Mutations in an antibody Fv against a mycobacterial luciferase-like monooxygenase

The target was a luciferase-like monooxygenase family protein from Mycobacterium kansasii, possibly a single domain of it.

Target sequence: MPSPRPPVLLGVNSVALASLAGARCDGVNVRLDHPRIGQFFDAARRARAASANAGVPFDISATTPMSEAALDPDGPAQRRLAELGGHRLILVS

Starting Fv, numbered sequentially along each chain: VH: DVQLKQSGPGLVQPSQSLSITCTVSGFSLTDYHVHWVRQSPGKGLEWLGVIAFLGSLYYNAAFISRLTISKDNSKSQVFFKMNSLQANDTGIYYCGRNDQVNAMDYWGQGTSVTVSS VL: DIQMTQTTSSLSASLGDRVTISCRASQDIDNYLNWYQQKPDGTVKLLIYYANKLQSGVPSRFSGSGSGTDYSLTISNLEQEDIATYFCQQGYDDELTFGGGTKLEIK

Folding the sequences together gives this model.
Amino acid sequence: MPSPRPPVLLGVNSVALASLAGARCDGVNVRLDHPRIGQFFDAARRARAASANAGVPFDISATTPMSEAALDPDGPAQRRLAELGGHRLILVS
Amino acid sequence: DVQLKQSGPGLVQPSQSLSITCTVSGFSLTDYHVHWVRQSPGKGLEWLGVIAFLGSLYYNAAFISRLTISKDNSKSQVFFKMNSLQANDTGIYYCGRNDQVNAMDYWGQGTSVTVSS
Amino acid sequence: DIQMTQTTSSLSASLGDRVTISCRASQDIDNYLNWYQQKPDGTVKLLIYYANKLQSGVPSRFSGSGSGTDYSLTISNLEQEDIATYFCQQGYDDELTFGGGTKLEIK
Repeated sequence: MPSPRPPVLLGVNSVALASLAGARCDGVNVRLDHPRIGQFFDAARRARAASANAGVPFDISATTPMSEAALDPDGPAQRRLAELGGHRLILVS
Repeated sequence: DVQLKQSGPGLVQPSQSLSITCTVSGFSLTDYHVHWVRQSPGKGLEWLGVIAFLGSLYYNAAFISRLTISKDNSKSQVFFKMNSLQANDTGIYYCGRNDQVNAMDYWGQGTSVTVSS
Repeated sequence: DIQMTQTTSSLSASLGDRVTISCRASQDIDNYLNWYQQKPDGTVKLLIYYANKLQSGVPSRFSGSGSGTDYSLTISNLEQEDIATYFCQQGYDDELTFGGGTKLEIK
């Protein structure tokens, strides 16, 4: 009887880790205002598409501190996530 | 029209501080990162650091001990301060706008800085 | 640090010529390569981003090519206004690094 496996979301700060997340994990997470966030999301997407998991859903998320600005649905944080094609914004306190 | 206008002193004495203000127009500092680079005869173009659109700071390790970048979004200003200047800090200092691809798509006019020996 | 090398420091060409400027990275940079034009007055413009994408407002006589470690900027049909120094820059790593520049002069 297989053990349940929790989904694995990898927080990344390099292209190598982003590619690993795409190929082997269930999602990737990056700080929203990291200057290379677009590069990391793109690397993860490419690695996913080239992997054995190509047809398996993959979660793309960003993390930023909790603030009134980050909660604003028309604010720069939400707009930037949408432009990046991200799925979730994770707010931390 | 996107513009970055730089101010600050052009002549600095050794061990003094350099301060440059980059005033932007045609875009919001809440939407774009701003990089700082310098150009010197000995080392060409060097990246110094970036302030991200939400305020996160990333510095070149060689400069982190003496470099401070900050901004005031409401005044459309980015502030650059570097302490303890030496003669090899002589050069032209630029601010530049960046969005997502780590390219500076618009540059300031440059601030020429001379550190007397 | 990723080192960017432009082995040709200066280049002379005639109006109407096609010129190619080379740039080499010390490692694979996955097309995160940008080209800039610095005019003699110090004004800098982005020409090409992500190896081969033309920046808005830049004439189509400018094009970029390459992959991996080897990249090129091509200027076709040279004009007088193309007198400038051209820099490559990698955006692959946290620290942006630049080539030494190639100064273009018109004969």

All structures and effects on binding described here were computed, and none was measured.

There was reason to expect that mutating VH alanine 52 to glutamate, in CDR-H2, would make binding much weaker. The alanine had packed against target Asp33, whereas the variant could not be placed on the target with confidence. A longer, acidic side chain probably crowded and repelled that aspartate. The starting design remained the incumbent, the best so far.

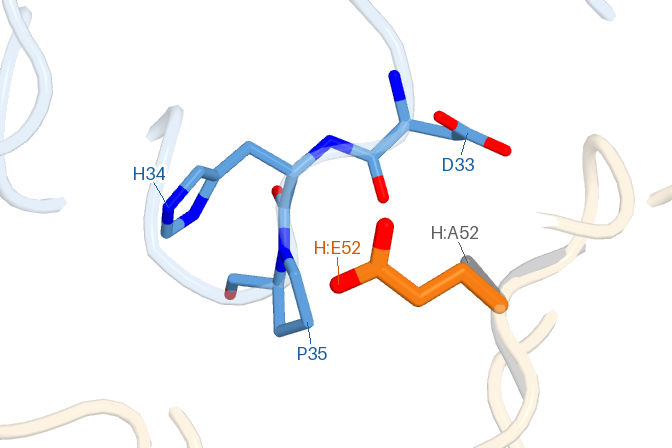
VH alanine 52 to glutamate, laid onto the earlier pose near target Asp33, His34 and Pro35, with the old side chain gray, the new one orange and target residues blue. Dashes in these pictures mark polar contacts in a single prediction; the description keeps to bonds found in a majority of the models.

The sequence containing VL tyrosine 32 to phenylalanine was predicted to bind more loosely and was set aside. Both rings packed against target Gln39 from CDR-L1, so the contacts did not explain the loss. The missing hydroxyl may have suited these polar surroundings.

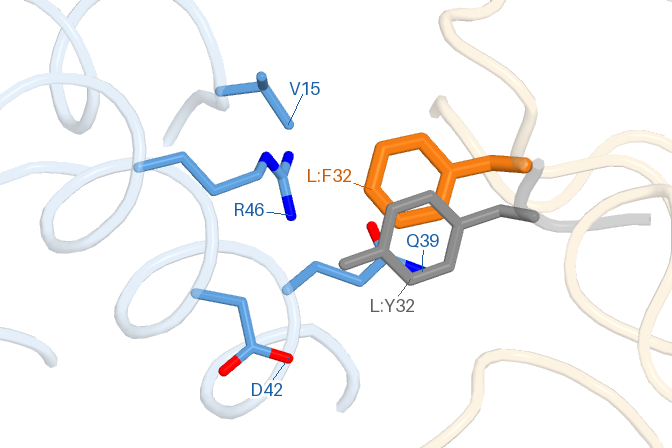
VL tyrosine 32 to phenylalanine, with target Val15, Gln39, Asp42 and Arg46.

For VL glycine 91 to leucine, in CDR-L3, the computed verdict on binding was little change. A backbone hydrogen bond to target Gln39 gave way to packing on the same residue, and VH Val50 gained contact with target Pro35. These changes apparently balanced, and glycine was retained.

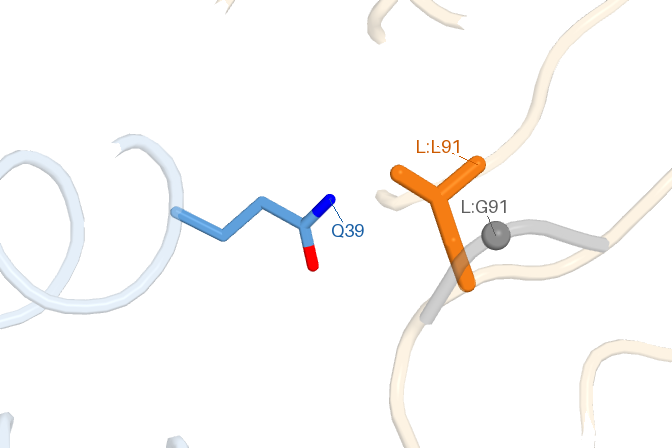
VL glycine 91 to leucine, with target Gln39.

The variant carrying VH leucine 54 to lysine behaved in the model as a severely compromised binder. This CDR-H2 leucine had packed on target Leu32 and Asp33 and formed a backbone hydrogen bond to Asp33. With lysine, no reliable complex emerged. Despite the nearby aspartate, a flexible, charged chain seemed a poor substitute for leucine's nonpolar fit.

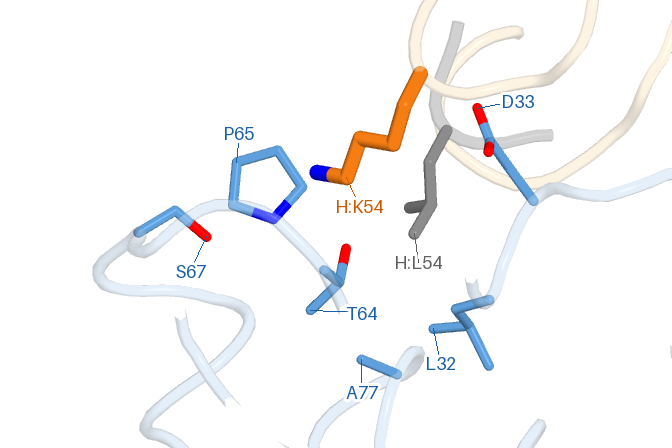
VH leucine 54 to lysine, with target residues including Leu32, Asp33 and Thr64.

Given VH alanine 52 to histidine, the model expected greatly diminished binding. Alanine's close contact with target Asp33 was again replaced by an uncertain binding mode. Since histidine carries no negative charge, limited space was the simpler explanation for both results at this position.

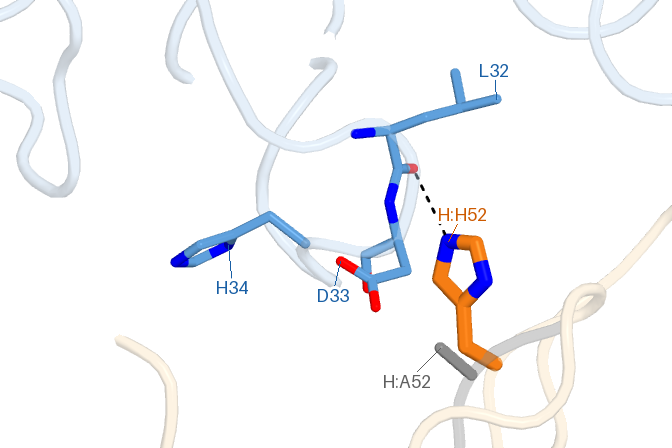
VH alanine 52 to histidine, with target Leu32, Asp33 and His34.

Mutating VH phenylalanine 53 to alanine was expected to weaken binding. The CDR-H2 ring had touched both the target loop, at Leu32 and Asp33, and the helical residues Pro76 and Arg80. Alanine offered only a backbone hydrogen bond to Asp33, which apparently could not compensate for that broad packing.

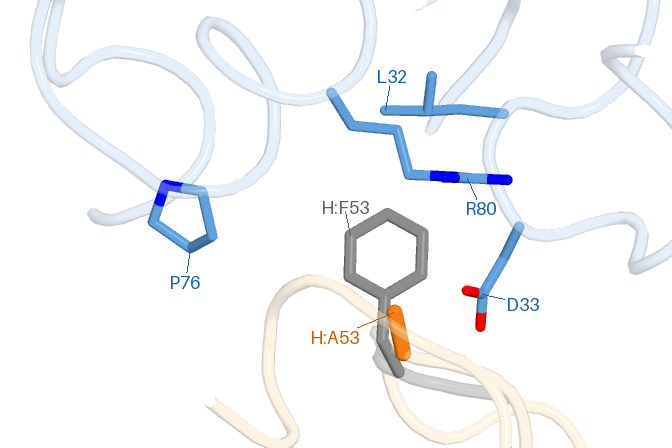
VH phenylalanine 53 to alanine, with target Leu32, Asp33, Pro76 and Arg80.

With VH serine 56 to asparagine, also in CDR-H2, the sequence was predicted to bind less tightly. Asparagine preserved serine's side-chain hydrogen bonds to target Arg31 and Asp33, but the backbone bonds to Asp33 from this position and from VH Gly55 disappeared. The larger residue may have displaced the turn. The starting design was still the incumbent.

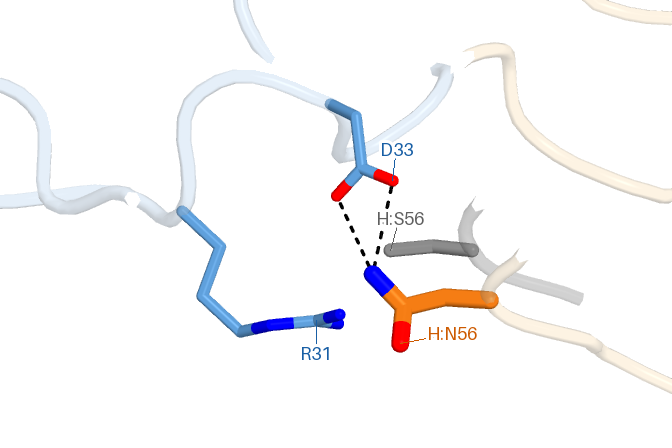
VH serine 56 to asparagine, with target Arg31 and Asp33.

For VH glutamine 100 to aspartate, in CDR-H3, the predicted verdict was improved binding. Glutamine had packed only on target Leu84. Aspartate kept that contact and added packing and a salt bridge with target Arg80, a charge pairing that plausibly supplied the gain. This variant became the incumbent.

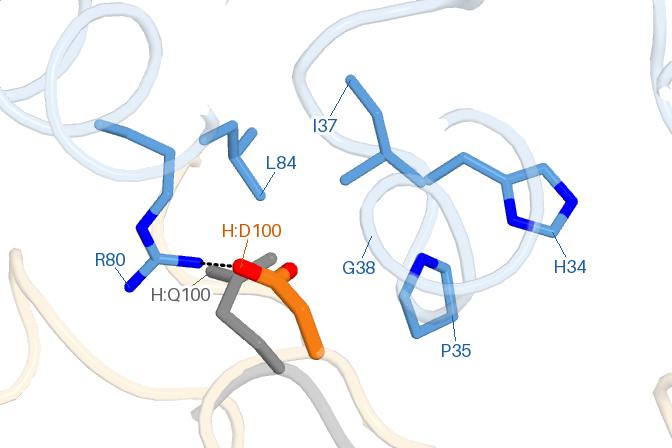
VH glutamine 100 to aspartate, with target residues including Arg80 and Leu84.

The variant with VH aspartate 100 to proline was modelled as a poorer binder than the new incumbent. Proline only grazed target Gly38, Gln39 and Arg80, losing the salt bridge and the packing on Leu84, while VH Thr30 lost contact with target Pro76. This supported a role for the negative charge, although proline might also have constrained the loop. Aspartate was kept.

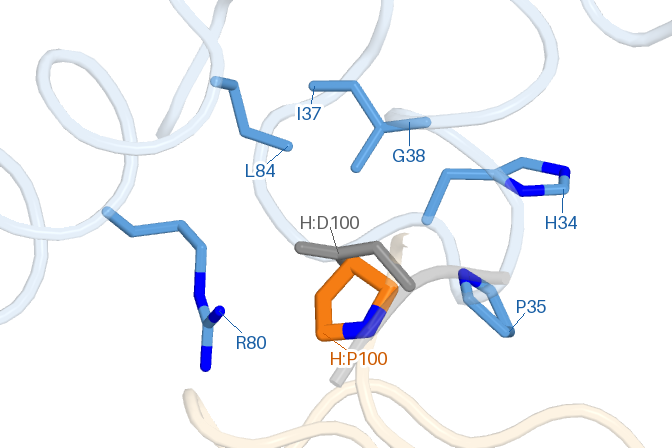
VH aspartate 100 to proline, with target residues including Gly38, Arg80 and Leu84.

Given VH leucine 54 to arginine, the model expected sharply reduced binding. As with lysine, no dependable pose was found to replace leucine's contacts with target Leu32 and Asp33. Long, basic side chains appeared ill suited to this site.

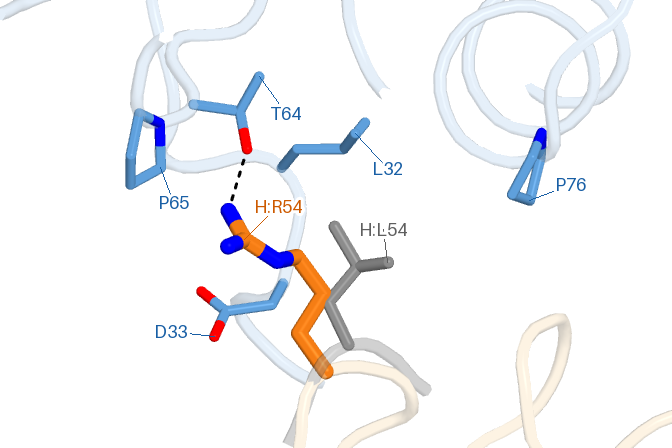
VH leucine 54 to arginine, with target residues including Leu32, Asp33 and Pro76.

There was reason to expect that VH tyrosine 58 to isoleucine would leave binding about as strong as before. Either CDR-H2 side chain packed on target Pro35, suggesting that an aromatic ring was dispensable. VH Ala52 gained contact with Pro35 and VH Ser56 a hydrogen bond to target Arg31, without net benefit, so tyrosine stayed.

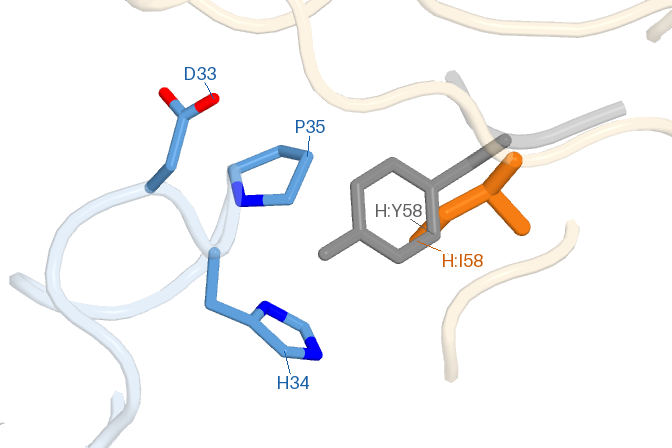
VH tyrosine 58 to isoleucine, with target Asp33, His34 and Pro35.

The sequence containing VH aspartate 31 to phenylalanine, in CDR-H1, was predicted to bind more tightly. It exchanged a salt bridge with target Arg79 for packing on Pro76 and Arg79. Exposed salt bridges often contribute little because water competes for both partners, and covering the proline and arginine with a ring was probably worth more. This variant, which retained VH Asp100, became the incumbent.

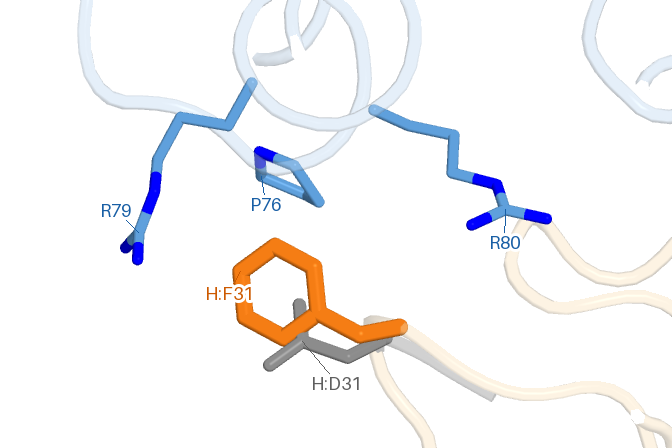
VH aspartate 31 to phenylalanine, with target Pro76, Arg79 and Arg80.

For VH leucine 54 to isoleucine, the computed verdict was much worse binding. Isoleucine still touched target Asp33 but lost the backbone hydrogen bond and the packing on Leu32. VH Ala52 also lost contact with Asp33, and VH Phe53 lost its backbone bond to Asp33 and its packing on target Pro76. As the two side chains are isomers, branching next to the backbone had probably unsettled CDR-H2.

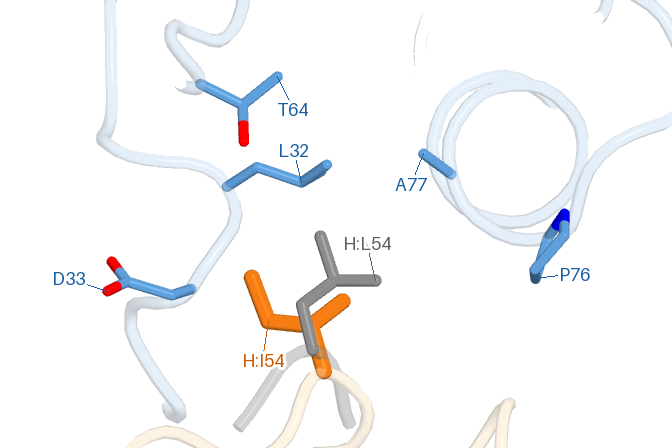
VH leucine 54 to isoleucine, with target residues including Leu32, Asp33 and Pro76.

The variant carrying VH leucine 54 to phenylalanine behaved computationally as a far poorer binder. The ring kept leucine's contacts and also reached target Pro76 and Ala77, while VH His33 and Asp100 gained hydrogen bonds to the target backbone at Pro35 and Gln39, respectively. However, VH Phe53 lost target Pro76 and VH Tyr58 lost target His34. These contacts did not readily explain so large a decline, though all four substitutions suggested a need for leucine's particular shape. The incumbent stood.

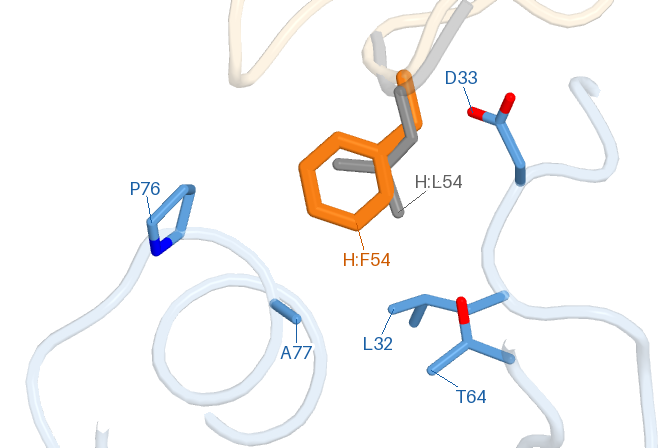
VH leucine 54 to phenylalanine, with target residues including Leu32, Asp33, Pro76 and Ala77.

Given VH aspartate 99 to arginine, in CDR-H3, the model expected greatly improved binding. The aspartate had made no stable contact with the target, whereas arginine formed a salt bridge with target Glu83 and a backbone hydrogen bond with Arg80. VH Arg99 and Asp100 thus complemented both charges on the helix, which apparently outweighed each lying near a like charge. Elsewhere, VH His33 shifted from target Pro35 to Asp33, and VL Tyr92 gained a backbone bond to target Gln39. VH Val50 lost contact with Pro35, and VH Phe53 its backbone bond to Asp33. This variant became the incumbent.

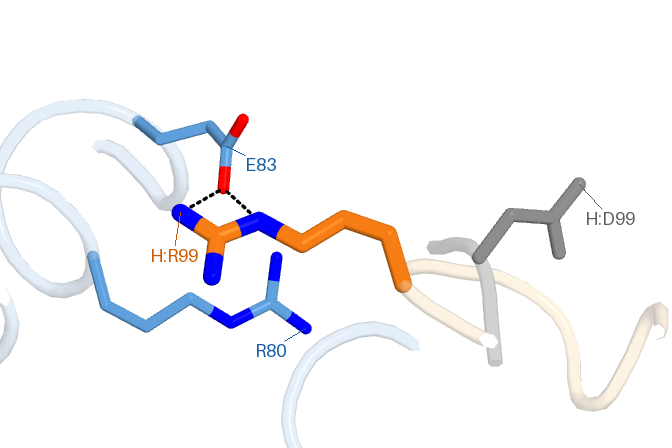
VH aspartate 99 to arginine, with the old binder laid onto the new pose beside target Arg80 and Glu83.

Mutating VH tyrosine 58 to phenylalanine was expected to make binding neither appreciably stronger nor weaker. Both rings packed on target His34 and Pro35, so the hydroxyl seemed unnecessary. VH Phe53 and Ser56 gained contacts with target Asp33 while VH His33 lost one, and the mutation was not adopted.

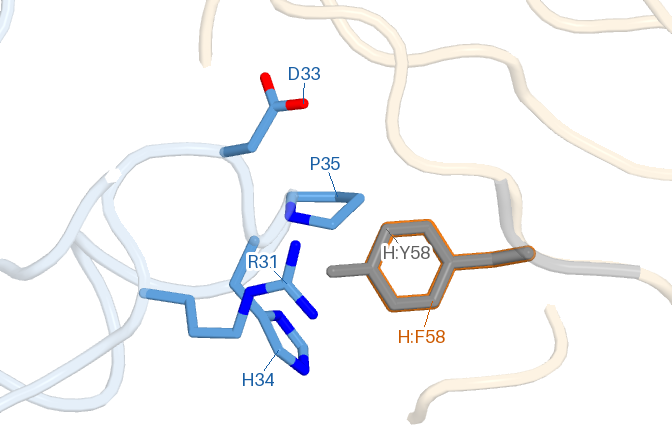
VH tyrosine 58 to phenylalanine, with target Arg31, Asp33, His34 and Pro35.

The sequence containing VH asparagine 102 to leucine, in CDR-H3, was predicted to bind about as tightly as the incumbent. Leucine packed on target Pro35 and Arg36, which asparagine had only brushed. The added contact brought no evident advantage, and asparagine was retained.

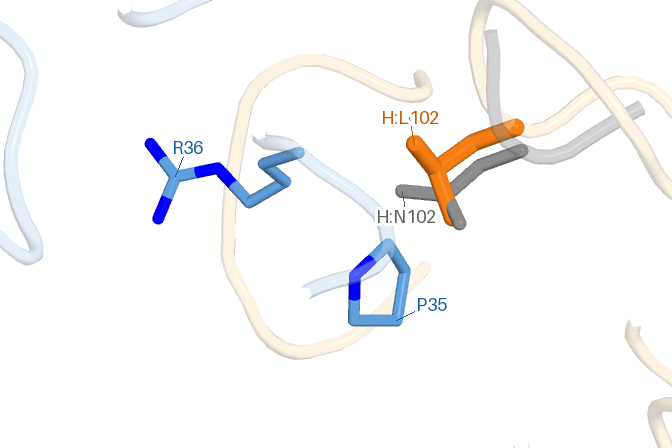
VH asparagine 102 to leucine, with target Pro35 and Arg36.

The best design overall therefore carried three VH mutations: aspartate 31 to phenylalanine, aspartate 99 to arginine and glutamine 100 to aspartate. It had a confidently modelled interface and was predicted to bind far better than the starting Fv.

Final sequence: VH: DVQLKQSGPGLVQPSQSLSITCTVSGFSLTFYHVHWVRQSPGKGLEWLGVIAFLGSLYYNAAFISRLTISKDNSKSQVFFKMNSLQANDTGIYYCGRNRDVNAMDYWGQGTSVTVSS VL: DIQMTQTTSSLSASLGDRVTISCRASQDIDNYLNWYQQKPDGTVKLLIYYANKLQSGVPSRFSGSGSGTDYSLTISNLEQEDIATYFCQQGYDDELTFGGGTKLEIK

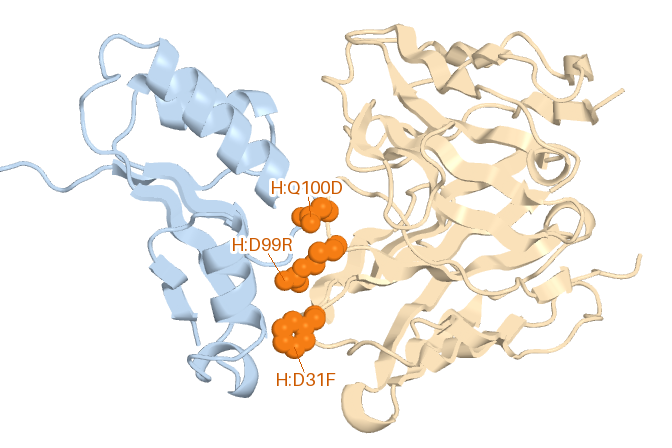
The whole final complex, with the target pale blue, the binder pale orange and side chains that differ from the start as orange spheres.

Taken together, the predictions favored preserving the fit of CDR-H2 around target Arg31 to Asp33. This meant a small VH Ala52, an aromatic Phe53, leucine specifically at 54, and the hydrogen bonds of Gly55 and Ser56. All the gains came on the target helix from Pro76 to Glu83, which favored an aromatic ring at VH 31 over Pro76 and Arg79, a basic residue at VH 99 for Glu83, and an acidic one at VH 100 for Arg80.

In VL, tyrosine was preferred to phenylalanine at 32, beside target Gln39. VL Asp30 and Asp94 paired with target Arg46 and Arg36, and VL Tyr92 contacted target Val15, Arg36 and Gln39, although these three positions were not varied. VH 58, VH 102 and VL 91 tolerated the nonpolar replacements tried but gained nothing. The predictions argued most strongly against enlarging VH 52 or altering the charge or shape of VH 54, and also against removing the ring at VH 53, lengthening VH 56 or placing proline at VH 100.